Engineer: The target is holo-[acyl-carrier-protein] synthase from Actinomycetota: MPVIGVGIDVADLGRFEASLARTPGLRDRLFTPAERERPIASLAARFAAKEALAKALGAPTGMAWHDAEVVSESSGRPRFELRGTVLARASELGVVSVHLSLSHDAGIASAMVVLES

The starting design is a nanobody: QVQLVESGGGLVQAGGSLRLSCAASGLTDNIAFFAWFRRAPGKEREFVAAINWLSGRTYYADSVKGRFTISRDHAKNTVSLQMNSLRPEDTAVYYCAALKLTPGKRIDRPKDYRYWGQGTRVTVSA

Predicted complex (target, then binder):
């Protein structure tokens, strides 16, 4: 099963928090209701995840932030639930599986996405 | 919620054709693939064909390439399998299944599919 896209992104926790505070409504634009109430480090990692996914998909236009929801498995392992505009893009590229890894340390949140066909 | 109902099975002579249909109801916008699997007597379910619901990209088991065609119809919420040049070894119960796009899933593994129909029997006589 070939890899057809990869993406990585990092976010500074302090700058991310300041951006949310500075821009009313940004939190709601970036995150689904299920995602919104998480701690800042978790939200920053999810933001990085969505950015990494967009990079892996070739930075297409027209993808909605809420169509790429990050959920936690019972093990705590994160994964994407894709729908709508994002699922349509992944489908156009022939994506069959989407892998996600998140980390945060030293004031940085990071995410890596791998797309397989 | 998501329900899948197969139809179109029956008895057909070798070399003949048959068209199966899978009617889907209760679909959500996170369903990525529909597939057909089959189970011959005494055997495990095997992959036949899959289609990406949104893009229409198709996938086939080697044993059916060139003979079977999977298709979808968004207006009717159906997935179909046109089976041509049928052989006695195509005799099986055929199942429609649906899959969300999640990590580590494969379109050709029955255990990865969440939603299943009850099956329709196809018998190909010599």

How does it sit on the target?

Analyst: Every structure and binding outcome here is computed, and none is measured. Numbering runs sequentially along each chain, not by an antibody scheme.

The nanobody covers a helix and neighbouring strands. In CDR1, Asp29 forms a salt bridge with target Arg83, which Asn30 also touches. In CDR2, Asn52, Leu54 and Ser55 meet the target helix carrying Leu87, Ala88 and Ser91, while Arg57 rests against target Gly94. In CDR3, Leu101 nestles among target Leu87, Val95, Val96 and Val98, Pro103 leans on target Arg79, and Gly104 makes a backbone hydrogen bond to target Ser97. Binder Phe33 and Ile107 also touch target Val96.

Engineer: What does Asn52→Ser do in CDR2?

Analyst: It is predicted to weaken binding. Asn52 lies against target Ser91 and hydrogen-bonds to it, whereas the serine design has no reliable placement on the target. The shorter side chain may fail to reach the helix. The start remains the best design so far.

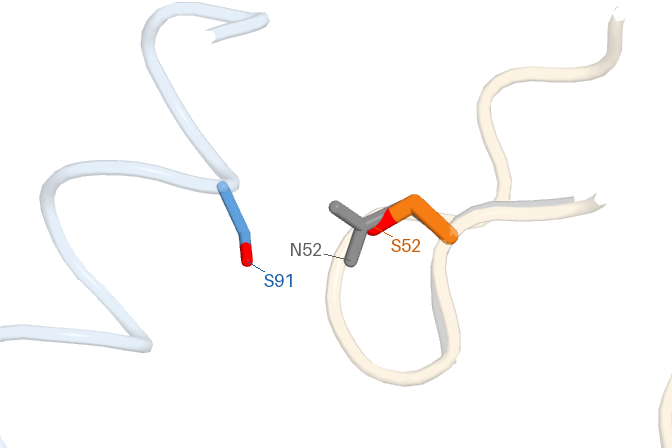
Asn52→Ser beside target Ser91, with the old side chain gray, the new one orange and the target blue. These views use one predicted model apiece and draw its polar contacts as dashes; the description keeps to bonds found in a majority of the models.

Engineer: And Tyr113→Trp in CDR3?

Analyst: Computed binding goes up sharply, and the mutation is carried forward. Neither ring keeps a steady contact with the target. The only addition at the interface is binder Lys100 coming near target Arg79, a pairing of like charges, so the contacts don't explain the gain. The larger ring might help support the loop's shape.

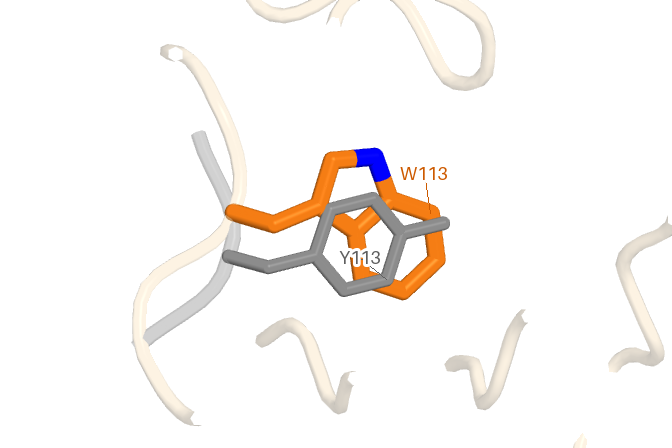
Tyr113→Trp, with no target residue close enough to draw.

Engineer: With Trp113 in place, what about Asp29→Pro + Leu101→Tyr?

Analyst: Predicted binding is much weaker, so both are dropped. Asp29 has its salt bridge to target Arg83, and Leu101 fits against target Leu87, Val95 and Val96. After the change, the complex cannot be modelled with confidence. Proline removes the charge and tyrosine may crowd the hydrophobic patch, but either or both could be responsible.

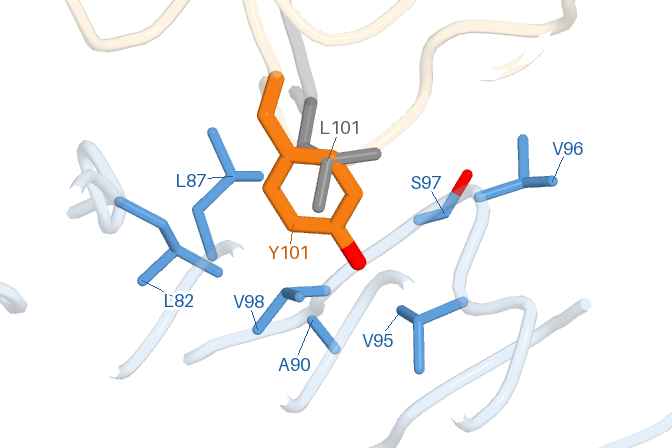
Leu101→Tyr among target residues including Leu87, Val95, Val96 and Val98.

Engineer: How does Ser55→Leu + Arg57→Pro fare?

Analyst: The modelled interaction gets far weaker. In the best design so far, Ser55 touches target Ser91, while Arg57 lies against target Gly94 and hydrogen-bonds to the backbone of target Glu92. The mutated design finds no dependable docking position. Extra bulk or a proline-constrained backbone could distort CDR2, though the effects can't be separated. Neither is kept.

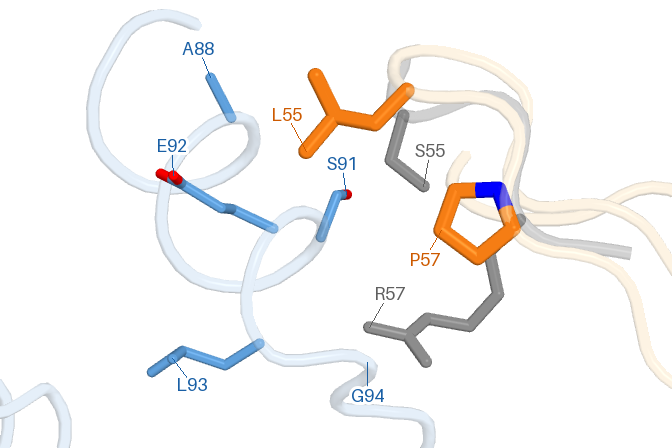
Ser55→Leu + Arg57→Pro near target Ala88, Ser91, Glu92, Leu93 and Gly94.

Engineer: What happens with Asp112→Ser + Arg114→Asp?

Analyst: The pair is predicted to strengthen binding and joins Trp113 in the best design so far. Neither position holds a steady target contact before or after. Elsewhere in CDR3, Thr102 now touches target Arg79, and Lys105 gains contact with target Val96 and a backbone hydrogen bond to target Ser97. Binder Arg57 eases away from target Gly94. This suggests that CDR3 settles differently, without showing which mutation matters.

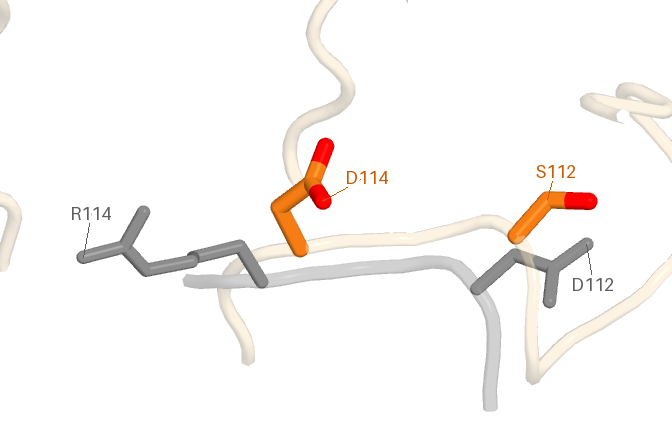
Asp112→Ser + Arg114→Asp, with no target residue near enough to show.

Engineer: Back in CDR2, what does Leu54→His do?

Analyst: Computed binding goes down steeply, so leucine stays. It covers target Leu87 and Ala88, whereas histidine meets target Leu87 and Ser91. Binder Lys105 loses its hold on target Val96 and Ser97. CDR1 gains contacts with target Arg83 and Gly84, but its Asp29 also approaches the like-charged target Asp67. The rigid ring may fit the helix poorly and shift the whole nanobody.

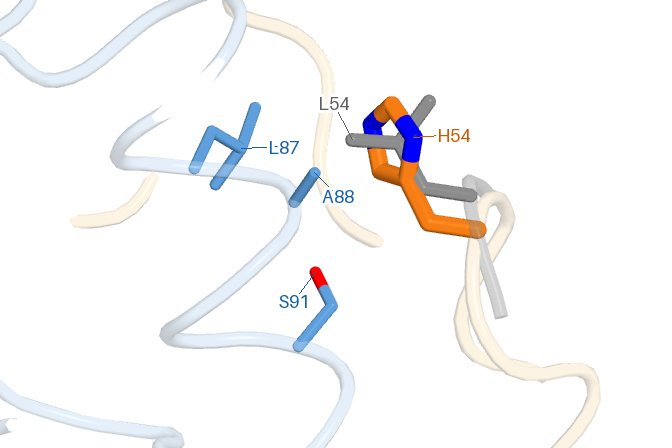
Leu54→His beside target Leu87, Ala88 and Ser91.

Engineer: And Ser55→Gly + Arg57→Ser?

Analyst: This design is predicted to weaken binding greatly and is set aside. Gly55 only grazes target Ser91, where serine rests against it. Arg57's faint contact with target Gly94 disappears, as does a hydrogen bond from binder Asn30 to target Glu81. Lost packing or a floppier CDR2 could account for it, but neither mutation is isolated.

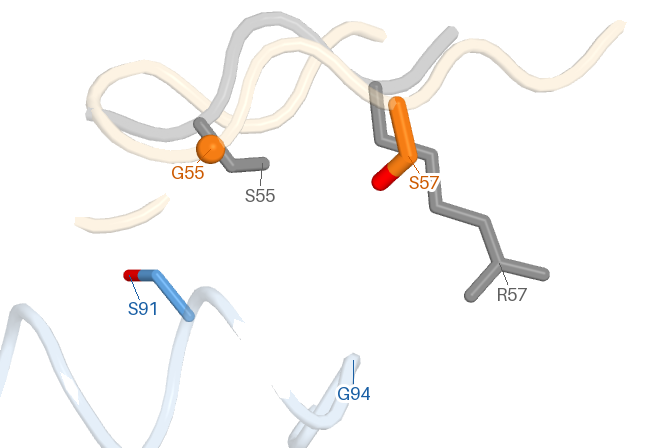
Ser55→Gly + Arg57→Ser near target Ser91 and Gly94.

Engineer: What about Thr102→Gly in CDR3?

Analyst: The modelled interaction gets much stronger, making this the best design so far. Threonine's contact with target Arg79 goes, but glycine keeps the backbone hydrogen bond to target Ser97 and adds a backbone-to-backbone bond with target Val98. Binder Asp29 gains a similar bond with target Gly84. Without a side chain here, the loop can probably lie closer to the target strand and pair with it.

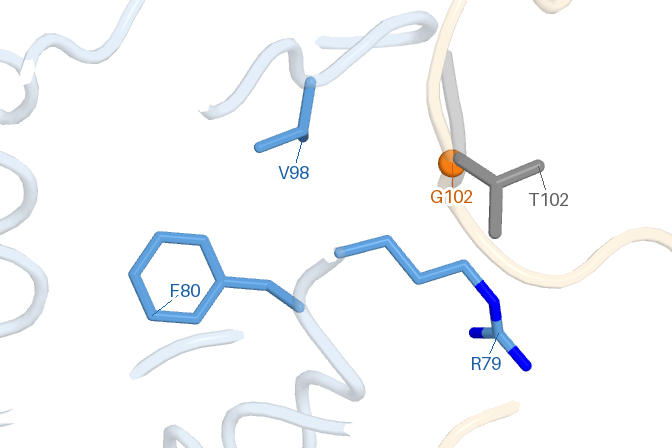
Thr102→Gly beside target Arg79, Phe80 and Val98.

Engineer: Building on Gly102, how does Asp29→Glu + Arg106→Met compare?

Analyst: Predicted binding is about the same, and the pair is not adopted. Glu29 still touches target Arg83 but loses the salt bridge and the backbone bond to target Gly84. Met106 lies against target Met1, as arginine does. Those polar contacts of Asp29 seem dispensable, unless methionine compensates.

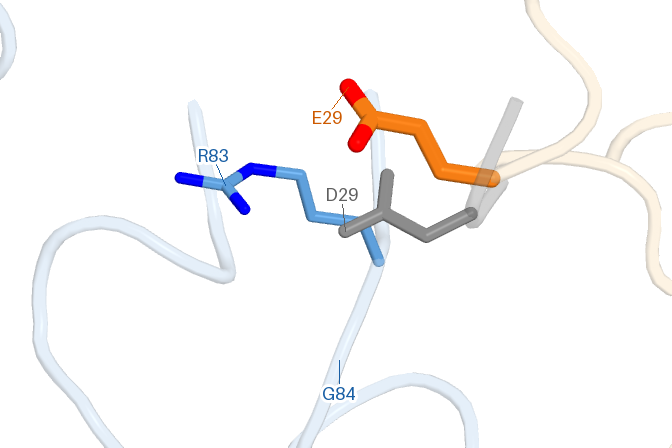
Asp29→Glu beside target Arg83 and Gly84.

Engineer: What does Lys105→Arg do?

Analyst: Computed binding holds roughly level, so lysine stays. Arginine makes the same contacts with target Val96 and Ser97, including the backbone hydrogen bond, although binder Asp29 loses its bond to target Gly84. Either long, positive side chain appears to serve.

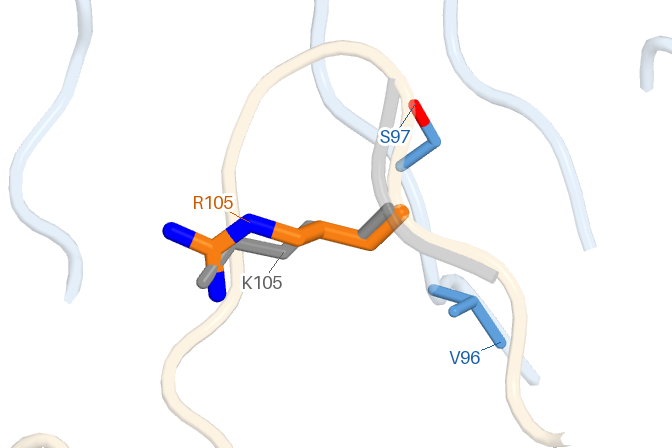
Lys105→Arg beside target Val96 and Ser97.

Engineer: And Gly102→Ser?

Analyst: Predicted binding is weaker, and glycine is retained. Serine keeps the backbone bond to target Ser97 but loses the one to target Val98. Binder Asp29 also loses its bond to target Gly84, and binder Lys105 slips off target Val96. Threonine lacks the Val98 bond too, suggesting that even a small side chain hinders this backbone pairing.

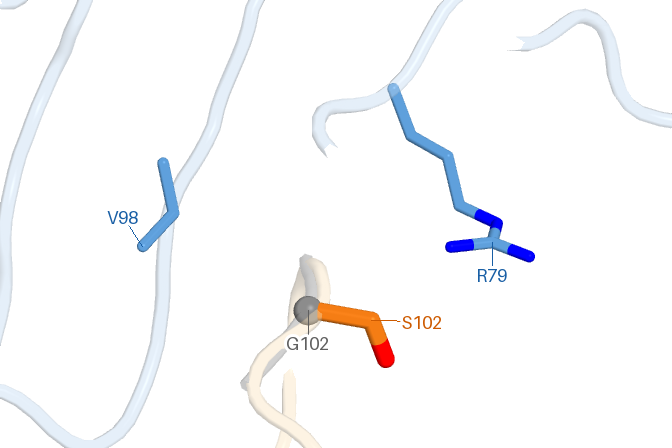
Gly102→Ser beside target Arg79 and Val98.

Engineer: How does Lys105→Met fare?

Analyst: The modelled interaction gets weaker, so it is dropped. Methionine preserves the contact with target Val96 and the backbone bond to target Ser97, but no longer lies against that serine. Binder Lys100 moves away from target Arg79 and loses a salt bridge with target Glu81. Since arginine is tolerated at 105, positive charge there may help position the loop.

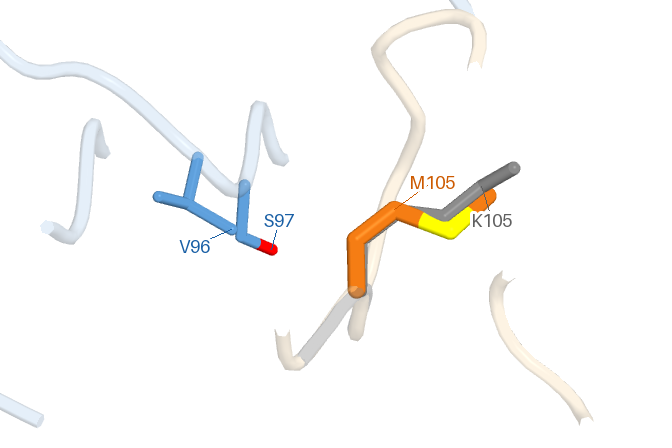
Lys105→Met beside target Val96 and Ser97.

Engineer: In CDR1, what about Asn30→Leu?

Analyst: Predicted binding hardly changes, and asparagine stays. It hydrogen-bonds to target Glu81 and touches target Arg83, while leucine spreads across target Glu81, Leu82 and Arg83. Binder Asp29's bond to target Gly84 and binder Lys100's salt bridge to target Glu81 both go. Broader packing may offset the lost polar contacts.

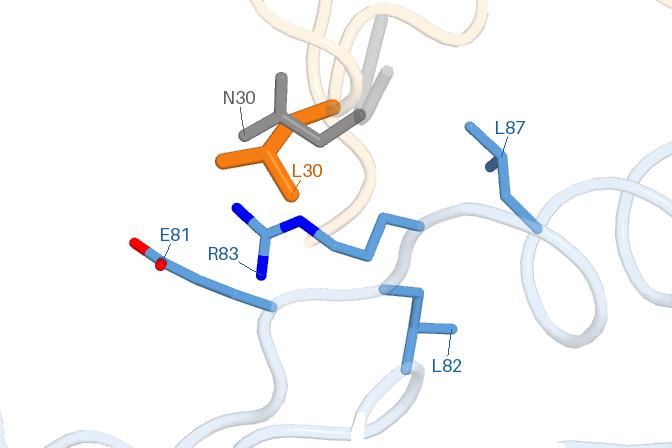
Asn30→Leu near target Glu81, Leu82, Arg83 and Leu87.

Engineer: What happens with Asn30→Gln + Leu54→Asn?

Analyst: The modelled interaction stays about as strong, and neither is carried forward. Gln30 keeps the hydrogen bond to target Glu81 and adds one to target Arg83. Asn54 gives up leucine's contacts with target Leu87 and Ala88, but stays against target Ser91 and hydrogen-bonds to it. Binder Lys100 also leaves the like-charged target Arg79. Gains may balance losses, so position 54 need not be hydrophobic, at least alongside Gln30.

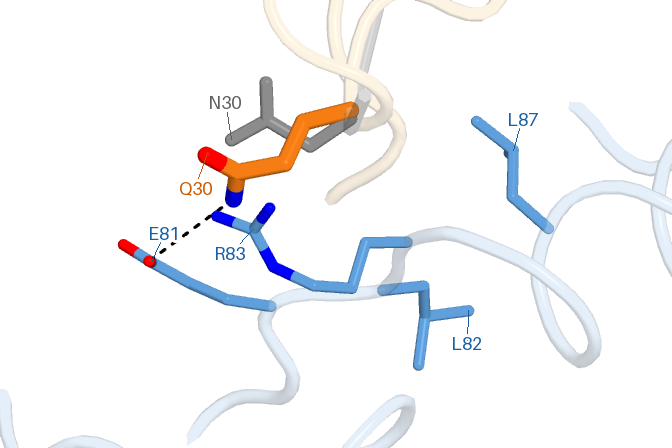
Asn30→Gln near target Glu81, Leu82, Arg83 and Leu87.

Engineer: And Ile107→Val in CDR3?

Analyst: Computed binding is essentially unchanged, so isoleucine remains. Both branched side chains touch target Val96, which suggests that isoleucine's extra carbon adds little.

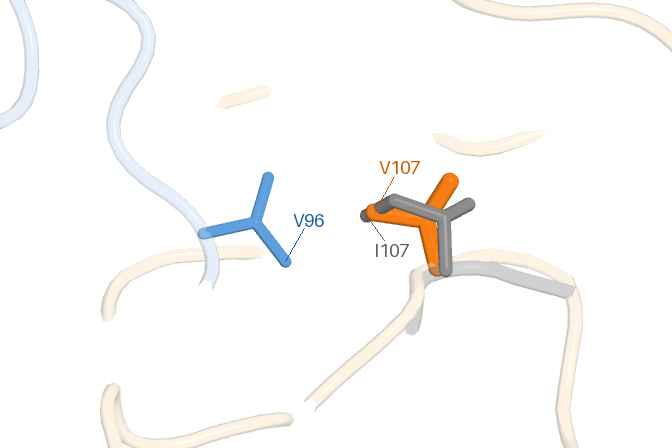
Ile107→Val beside target Val96.

Engineer: Which design is best overall?

Analyst: The one carrying Thr102→Gly + Asp112→Ser + Tyr113→Trp + Arg114→Asp. Its predicted binding is much stronger than the start's, and its interface is modelled with confidence. Its sequence is: QVQLVESGGGLVQAGGSLRLSCAASGLTDNIAFFAWFRRAPGKEREFVAAINWLSGRTYYADSVKGRFTISRDHAKNTVSLQMNSLRPEDTAVYYCAALKLGPGKRIDRPKSWDYWGQGTRVTVSA

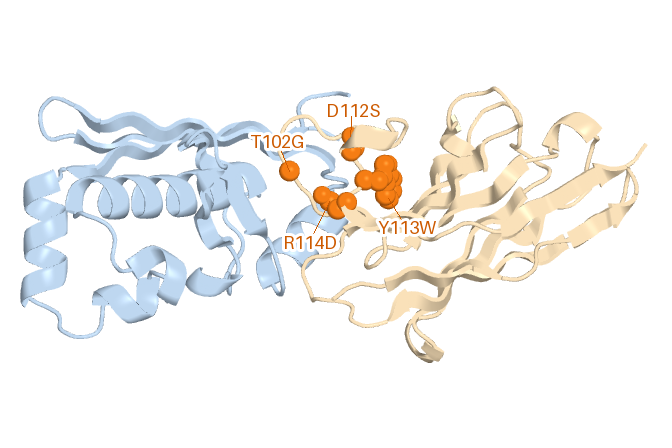
The whole final complex, with the target pale blue, the binder pale orange and side chains that differ from the start as orange spheres.

Engineer: What does this target want from a binder?

Analyst: The predictions favor a CDR3 whose backbone bonds to target Ser97 and Val98. That means glycine at 102, flanked by Leu101 in the hydrophobic patch and Pro103 against target Arg79, with lysine or arginine at 105 and isoleucine or valine at 107 against target Val96. Away from the interface, they favor Trp113 and the Ser112 and Asp114 pair.

On the target helix, they favor binder Asn52 for its hydrogen bond and Leu54 for packing, with Ser55 and Arg57 left in place. CDR1 looks more tolerant around target Glu81 and Arg83, accepting either hydrogen bonding or hydrophobic packing at binder position 30.

They disfavor threonine or serine at 102, methionine at 105, serine at 52 and histidine at 54. Pro29 with Tyr101, Leu55 with Pro57, and Gly55 with Ser57 are also disfavored, though only as pairs can they be judged.